# Designing a nanobody against PqqD

How does a binder grip a surface that mixes oily side chains with many acidic ones? It must bury the former without stranding charges or hydrogen-bonding groups away from water. That is the problem at this largely helical site on PqqD, a pyrroloquinoline quinone biosynthesis protein from candidate division MSBL1.

Target: MELSKHAKVRMEKFGAVIFDTLKEDVFTTNEQGAEIVQLLQNGKSQREIIEELTNRYDENHDDIASDVNNFLDELAEKEILVGVE

Starting nanobody: QVQLVESGGGLVRPGGSLRLSCAASGSTTSGMIYGWYRQAPGKQRELVARIIKPNDSFYADSVKGRFTISRDNAKNAVYLQMNSLKPEDTAVYYCNAEPLFRGLPDYWGQGTQVTVSS

Predicted structure:
Amino acid sequence: MELSKHAKVRMEKFGAVIFDTLKEDVFTTNEQGAEIVQLLQNGKSQREIIEELTNRYDENHDDIASDVNNFLDELAEKEILVGVE
Amino acid sequence: QVQLVESGGGLVRPGGSLRLSCAASGSTTSGMIYGWYRQAPGKQRELVARIIKPNDSFYADSVKGRFTISRDNAKNAVYLQMNSLKPEDTAVYYCNAEPLFRGLPDYWGQGTQVTVSS
Repeated sequence: MELSKHAKVRMEKFGAVIFDTLKEDVFTTNEQGAEIVQLLQNGKSQREIIEELTNRYDENHDDIASDVNNFLDELAEKEILVGVE
Repeated sequence: QVQLVESGGGLVRPGGSLRLSCAASGSTTSGMIYGWYRQAPGKQRELVARIIKPNDSFYADSVKGRFTISRDNAKNAVYLQMNSLKPEDTAVYYCNAEPLFRGLPDYWGQGTQVTVSS
């Protein structure tokens, strides 16, 4: 999976802004969501992202995985993320 | 929807202590990050403290070492322990909750007044 070539990412102090240049849509995140976007830009898989964030946060692994999956599903639904099964 | 209700505000002398509480209720499909913000008259609202998990918190420089944010997941509650209070801490304090990763929509309480005065 990877970010669409039409998705332009701008990292901000508050998080990140993803602009879809084809659909003219805007997607925003907080600082924690910006970490996911950065990992996607670095070519990390869904499994790798969940593992890295589970190590960072002291919450239940399944809760972290659920929140990450919901975030990635939203990106895929908006076609910001492509190549998702 | 998440509903947040703050309590514990009041009048306190400089150097005193106060503990704010935020009761969270309702349901969401996402984990939540909690925070305390404050707004003094004529000023912009500012972040005071934010907590992702019990050992992962952030503080504004002006309150570091004096304020402690904590959360109790069993009680669905968030706290702000305020020590060594100064007149500059006088403000309305708001509890905030935001979805992990997305950050929006977030939820706000109605606020509780903290006044630090002789």

The structures and all verdicts on binding here come from computation, not experiment. Numbering is sequential along each chain and follows no antibody scheme.

At the start, binder F101 in CDR3 nestles among target residues including I36, L53, V68 and F71. Nearby binder residues hydrogen-bond to target N30, while CDR1 and CDR2 gather around target Q32 and Y57. Each design changes one binder residue in the parent, the best design so far.

## R102G

In CDR3, R102 lies against target F27, F71 and E74, forms a salt bridge with E74 and hydrogen-bonds to the T28 backbone. What happens with glycine?

Prediction: The modelled interface deteriorates sharply, and no reliable pose emerges. Losing both the long aliphatic stem and the charged tip probably removes an anchor.

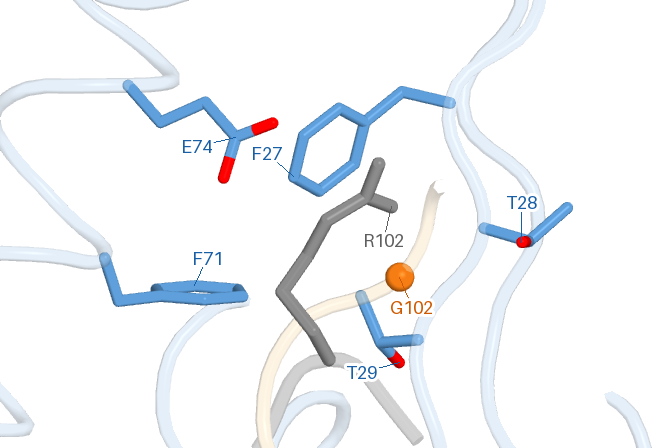
R102G overlaid on the parent's pose near target F27, F71 and E74, with the old side chain gray, the new orange and target residues blue. These views use one predicted model apiece and draw its polar contacts as dashes; some don't hold up in repeat predictions, and the text doesn't count them.

## G31T

The backbone of G31, in CDR1, hydrogen-bonds to target D67. How does threonine fare?

Prediction: The change is computed to be unfavorable. T31 touches target E59 and bonds to D67, and binder S30 and L100 gain contacts. However, P99 and F101 lose backbone bonds to target N30, and R102 leaves F71. The added side chain may shift the binder at CDR3's expense.

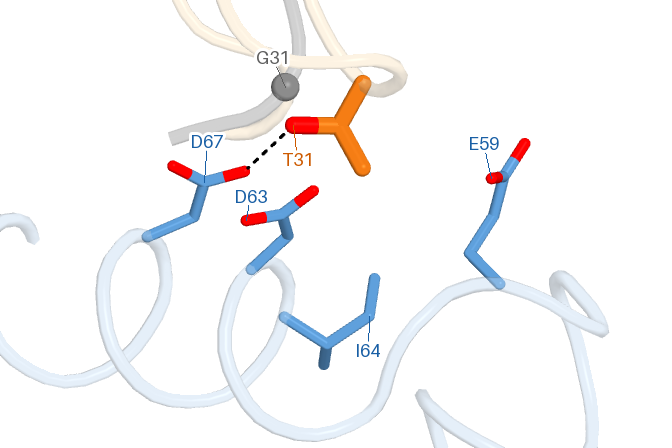
G31T near target E59, D63 and D67, with the parent overlaid on the new pose.

## K53N

K53, in CDR2, rests on target Y57 and hydrogen-bonds to the backbone of target R56. Can asparagine stand in?

Prediction: This design is far inferior by the score, with its placement uncertain. Asparagine likely lacks the reach and positive charge that suit this acidic neighborhood.

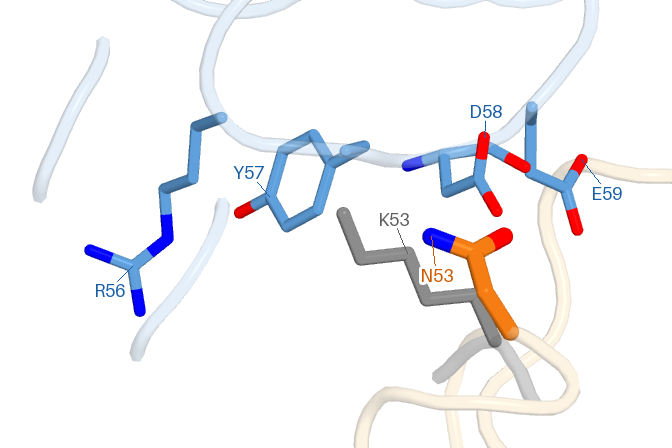
N53 of K53N overlaid on the parent's pose beside target R56, Y57 and E59.

## I33F

I33, in CDR1, leans on target Q32. What does an aromatic ring do here?

Prediction: I33F is predicted to be strongly deleterious, yielding no dependable complex. The ring may be too bulky for the space beside Q32.

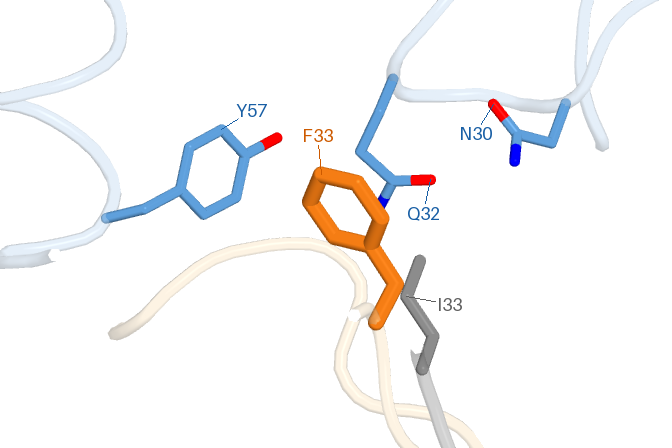
I33F beside target N30, Q32 and Y57.

## G31R

G31 meets target D67 through its backbone alone. What if it becomes arginine?

Prediction: The modelled interface deteriorates greatly and cannot be placed with confidence. Although the charge complements D67, the loop may accommodate side chains poorly here.

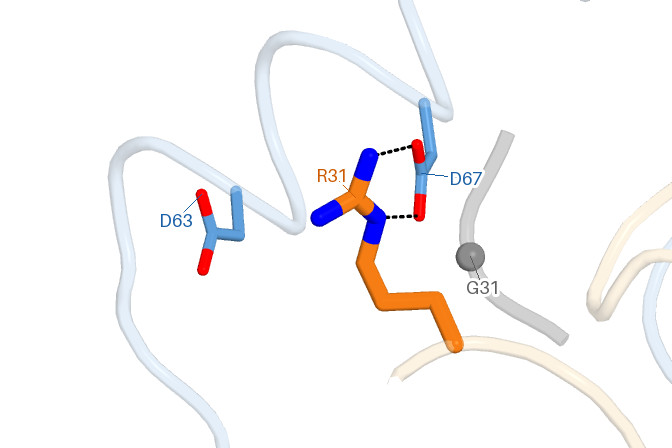
G31R near target D63 and D67.

## R50Y

R50, in CDR2, hydrogen-bonds to target Q32. Can tyrosine do that job?

Prediction: The result is computed to be highly unfavorable, without a trustworthy pose. A rigid ring probably cannot put its hydroxyl where flexible arginine puts its donors.

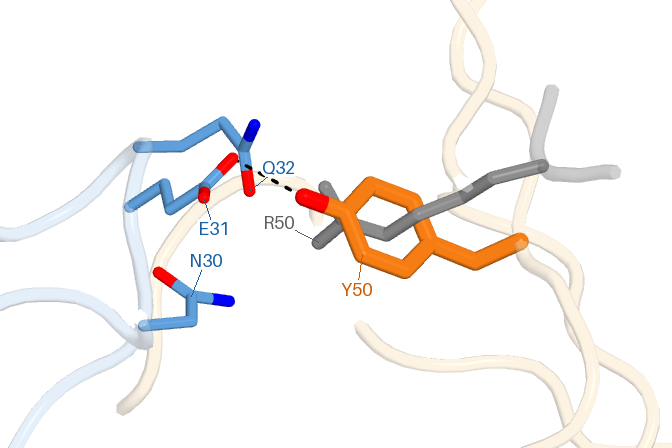
R50Y near target N30, E31 and Q32.

## R102Y

R102 combines contact with target F27 and F71 with bonds to T28 and E74. How does tyrosine compare?

Prediction: It is markedly inferior by the score, and the docking is unresolved. Together with glycine, this suggests that bulk is insufficient and arginine's charge or shape matters.

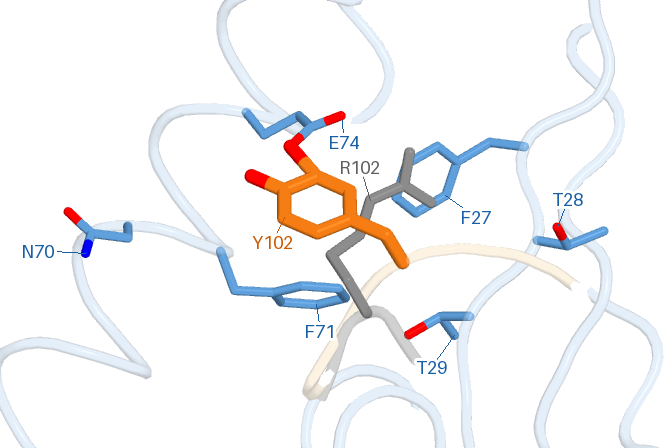
R102Y among target F27, T28, F71 and E74.

## I33D

I33 offers target Q32 a nonpolar surface. What follows from making it aspartate?

Prediction: The change is predicted to be severely deleterious, leaving no convincing pose. A partly buried carboxylate would be costly to strip of water.

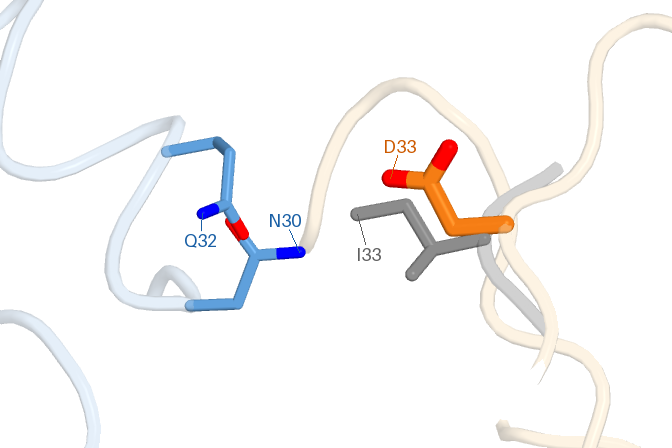
I33D overlaid on the parent's pose near target N30 and Q32.

## D56R

Binder D56, in CDR2, has no consistent contact with the target. What does reversing its charge do?

Prediction: The modelled interface improves, and this design becomes the parent. The new arginine forms a salt bridge with target E35 and rests on Y57. Binder K53 trades its bond to the target R56 backbone for contact with E59 and a salt bridge to D67, while binder N55 bonds to the D58 backbone. Removing a negative charge may let CDR2 settle against this acidic surface.

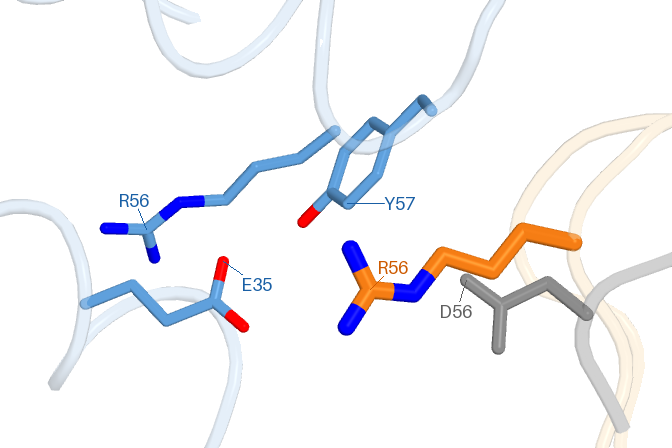
Binder D56R near target E35, R56 and Y57.

## G103H

G103, in CDR3, only grazes target N30. What is the effect of histidine?

Prediction: Far inferior by the score, this design has no well-defined pose. The ring may crowd the target, or the loop may need glycine's freedom to bend.

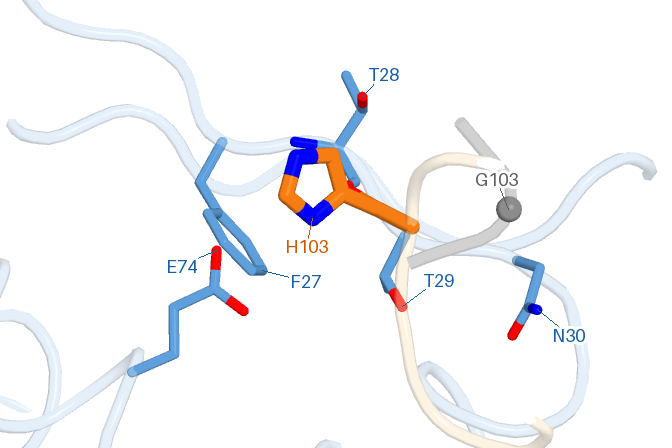
G103H near target F27, T28, T29 and N30.

## L104G

L104, also in CDR3, makes no lasting target contact. What if its side chain goes?

Prediction: The modelled interface deteriorates badly, and the pose becomes doubtful. Target contacts do not explain this; leucine may brace the loop from within.

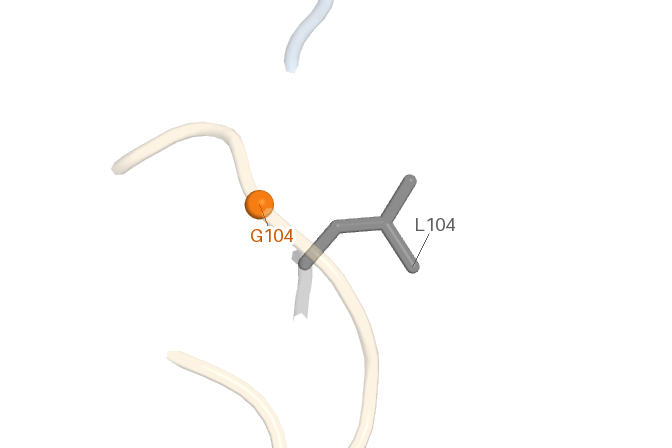
L104G, with no target residue close enough to draw.

## G31S

In the current parent, G31 just brushes target D67. How does serine fare?

Prediction: The change is computed to be very unfavorable, with no secure placement. All three replacements suggest a preference for glycine, although size cannot explain why threonine costs its own parent less.

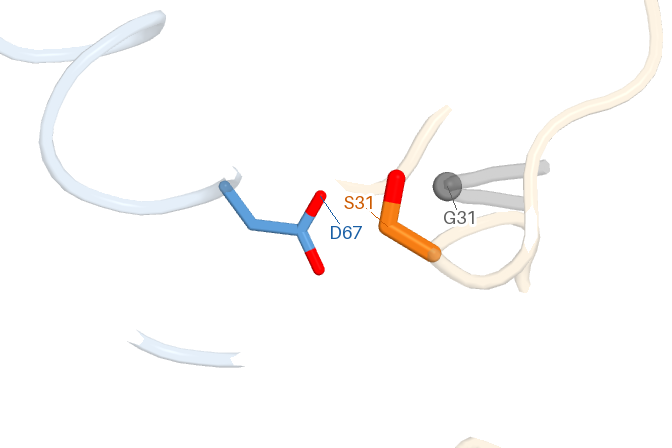
G31S overlaid on the parent's pose beside target D67.

## I33D again

I33 still leans on target Q32. What does aspartate do now that the parent carries D56R?

Prediction: It is again predicted to be strongly deleterious, and no credible pose forms. The change in CDR2 apparently cannot offset a charge at this nonpolar contact.

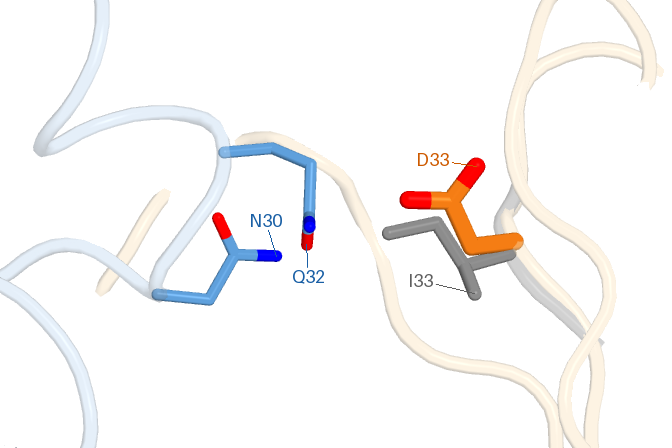
I33D overlaid on the current parent's pose near target N30 and Q32.

## R56E

Binder R56 pairs with target E35 and lies on Y57. What happens with glutamate?

Prediction: The modelled interface deteriorates steeply. E56 makes only a glancing contact with target R56, and binder R50 loses its bond to Q32. Repulsion from target acids such as E35 is a plausible cause.

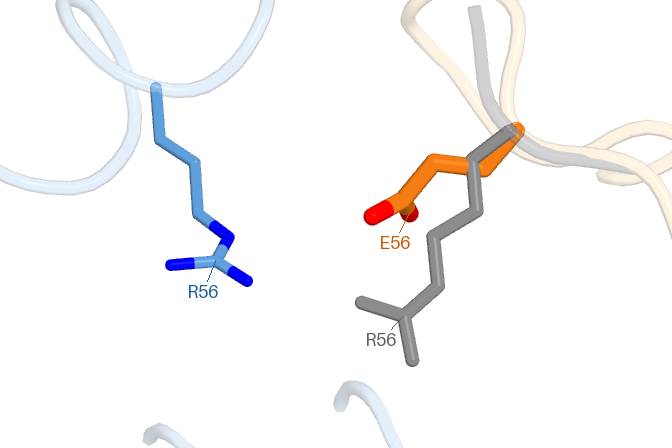
Binder R56E near target R56, with the parent overlaid on the new pose.

## N55S

N55, in CDR2, hydrogen-bonds to target E59 and the D58 backbone. How does serine compare?

Prediction: The change is predicted to be neutral, and the parent stays. S55 bonds to the target Y57 backbone instead. Binder R56 loses its E35 salt bridge, and a backbone bond to target N30 passes from F101 to L100. These exchanges seem to balance.

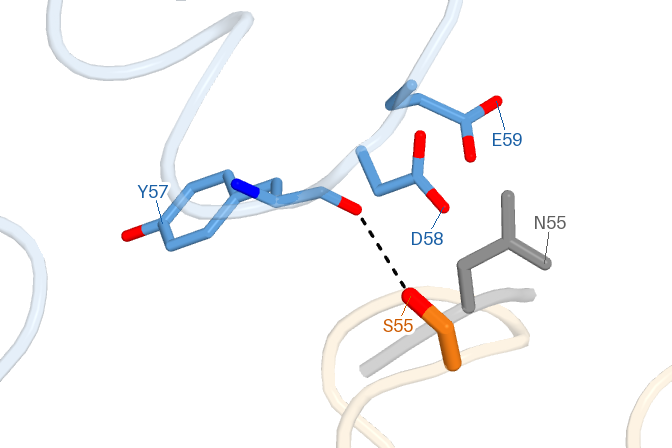
N55S beside target Y57, D58 and E59.

## R56S

Binder R56 bridges to target E35 and touches Y57. What does a small, uncharged serine do?

Prediction: This design is superior by the score and becomes the parent. S56 keeps the Y57 contact without the salt bridge. Binder L100 leaves target Q32 and gains a backbone bond to N30, while F101 gives one up. Avoiding an acid here thus seems more important than pairing with E35, though the contacts do not clearly explain serine's edge over arginine.

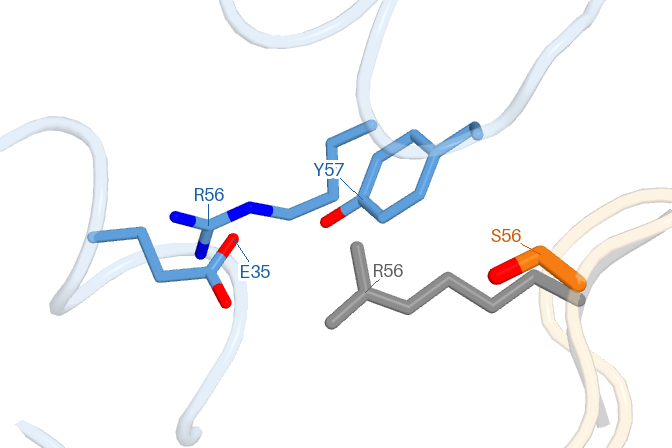
Binder R56S near target E35, R56 and Y57.

## The resulting design

The best design differs from the start only by D56S, reached through arginine. It is far superior to the start by the score, and its predicted interface is moderately confident.

Final nanobody: QVQLVESGGGLVRPGGSLRLSCAASGSTTSGMIYGWYRQAPGKQRELVARIIKPNSSFYADSVKGRFTISRDNAKNAVYLQMNSLKPEDTAVYYCNAEPLFRGLPDYWGQGTQVTVSS

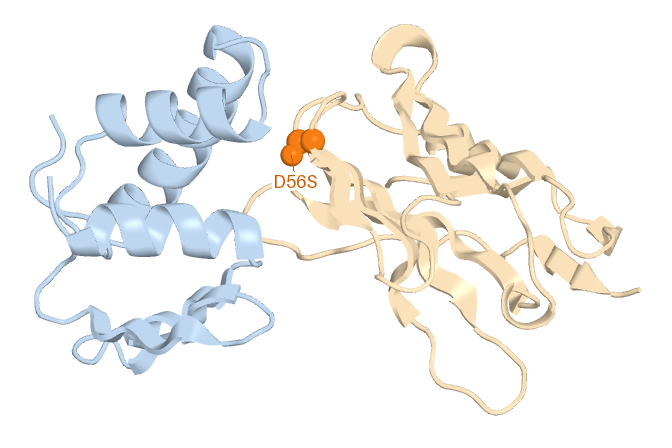
The final complex, with the target pale blue, the binder pale orange and the changed side chain as orange spheres.

## What does this target want from a binder?

The predictions favor a CDR3 that places F101 among target I36, L53, V68 and F71 while E98 and the loop backbone hydrogen-bond to target N30, though these residues are never varied here. Beside them, they favor arginine at 102, reaching past target F27 and F71 to E74, with G103 and L104 retained, perhaps for loop shape.

Around target Q32, they favor compact, nonpolar I33 and hydrogen-bonding R50, with I52 also in contact. Binder K53 supplies a long, positive side chain that ends up paired with target D63 and D67. Position 55 accepts asparagine or serine, and serine is the best residue tried at 56, against target Y57.

The predictions disfavor acids at binder positions 33 and 56, the aromatic replacements tried at 33, 50, 102 and 103, and giving up glycine at 31.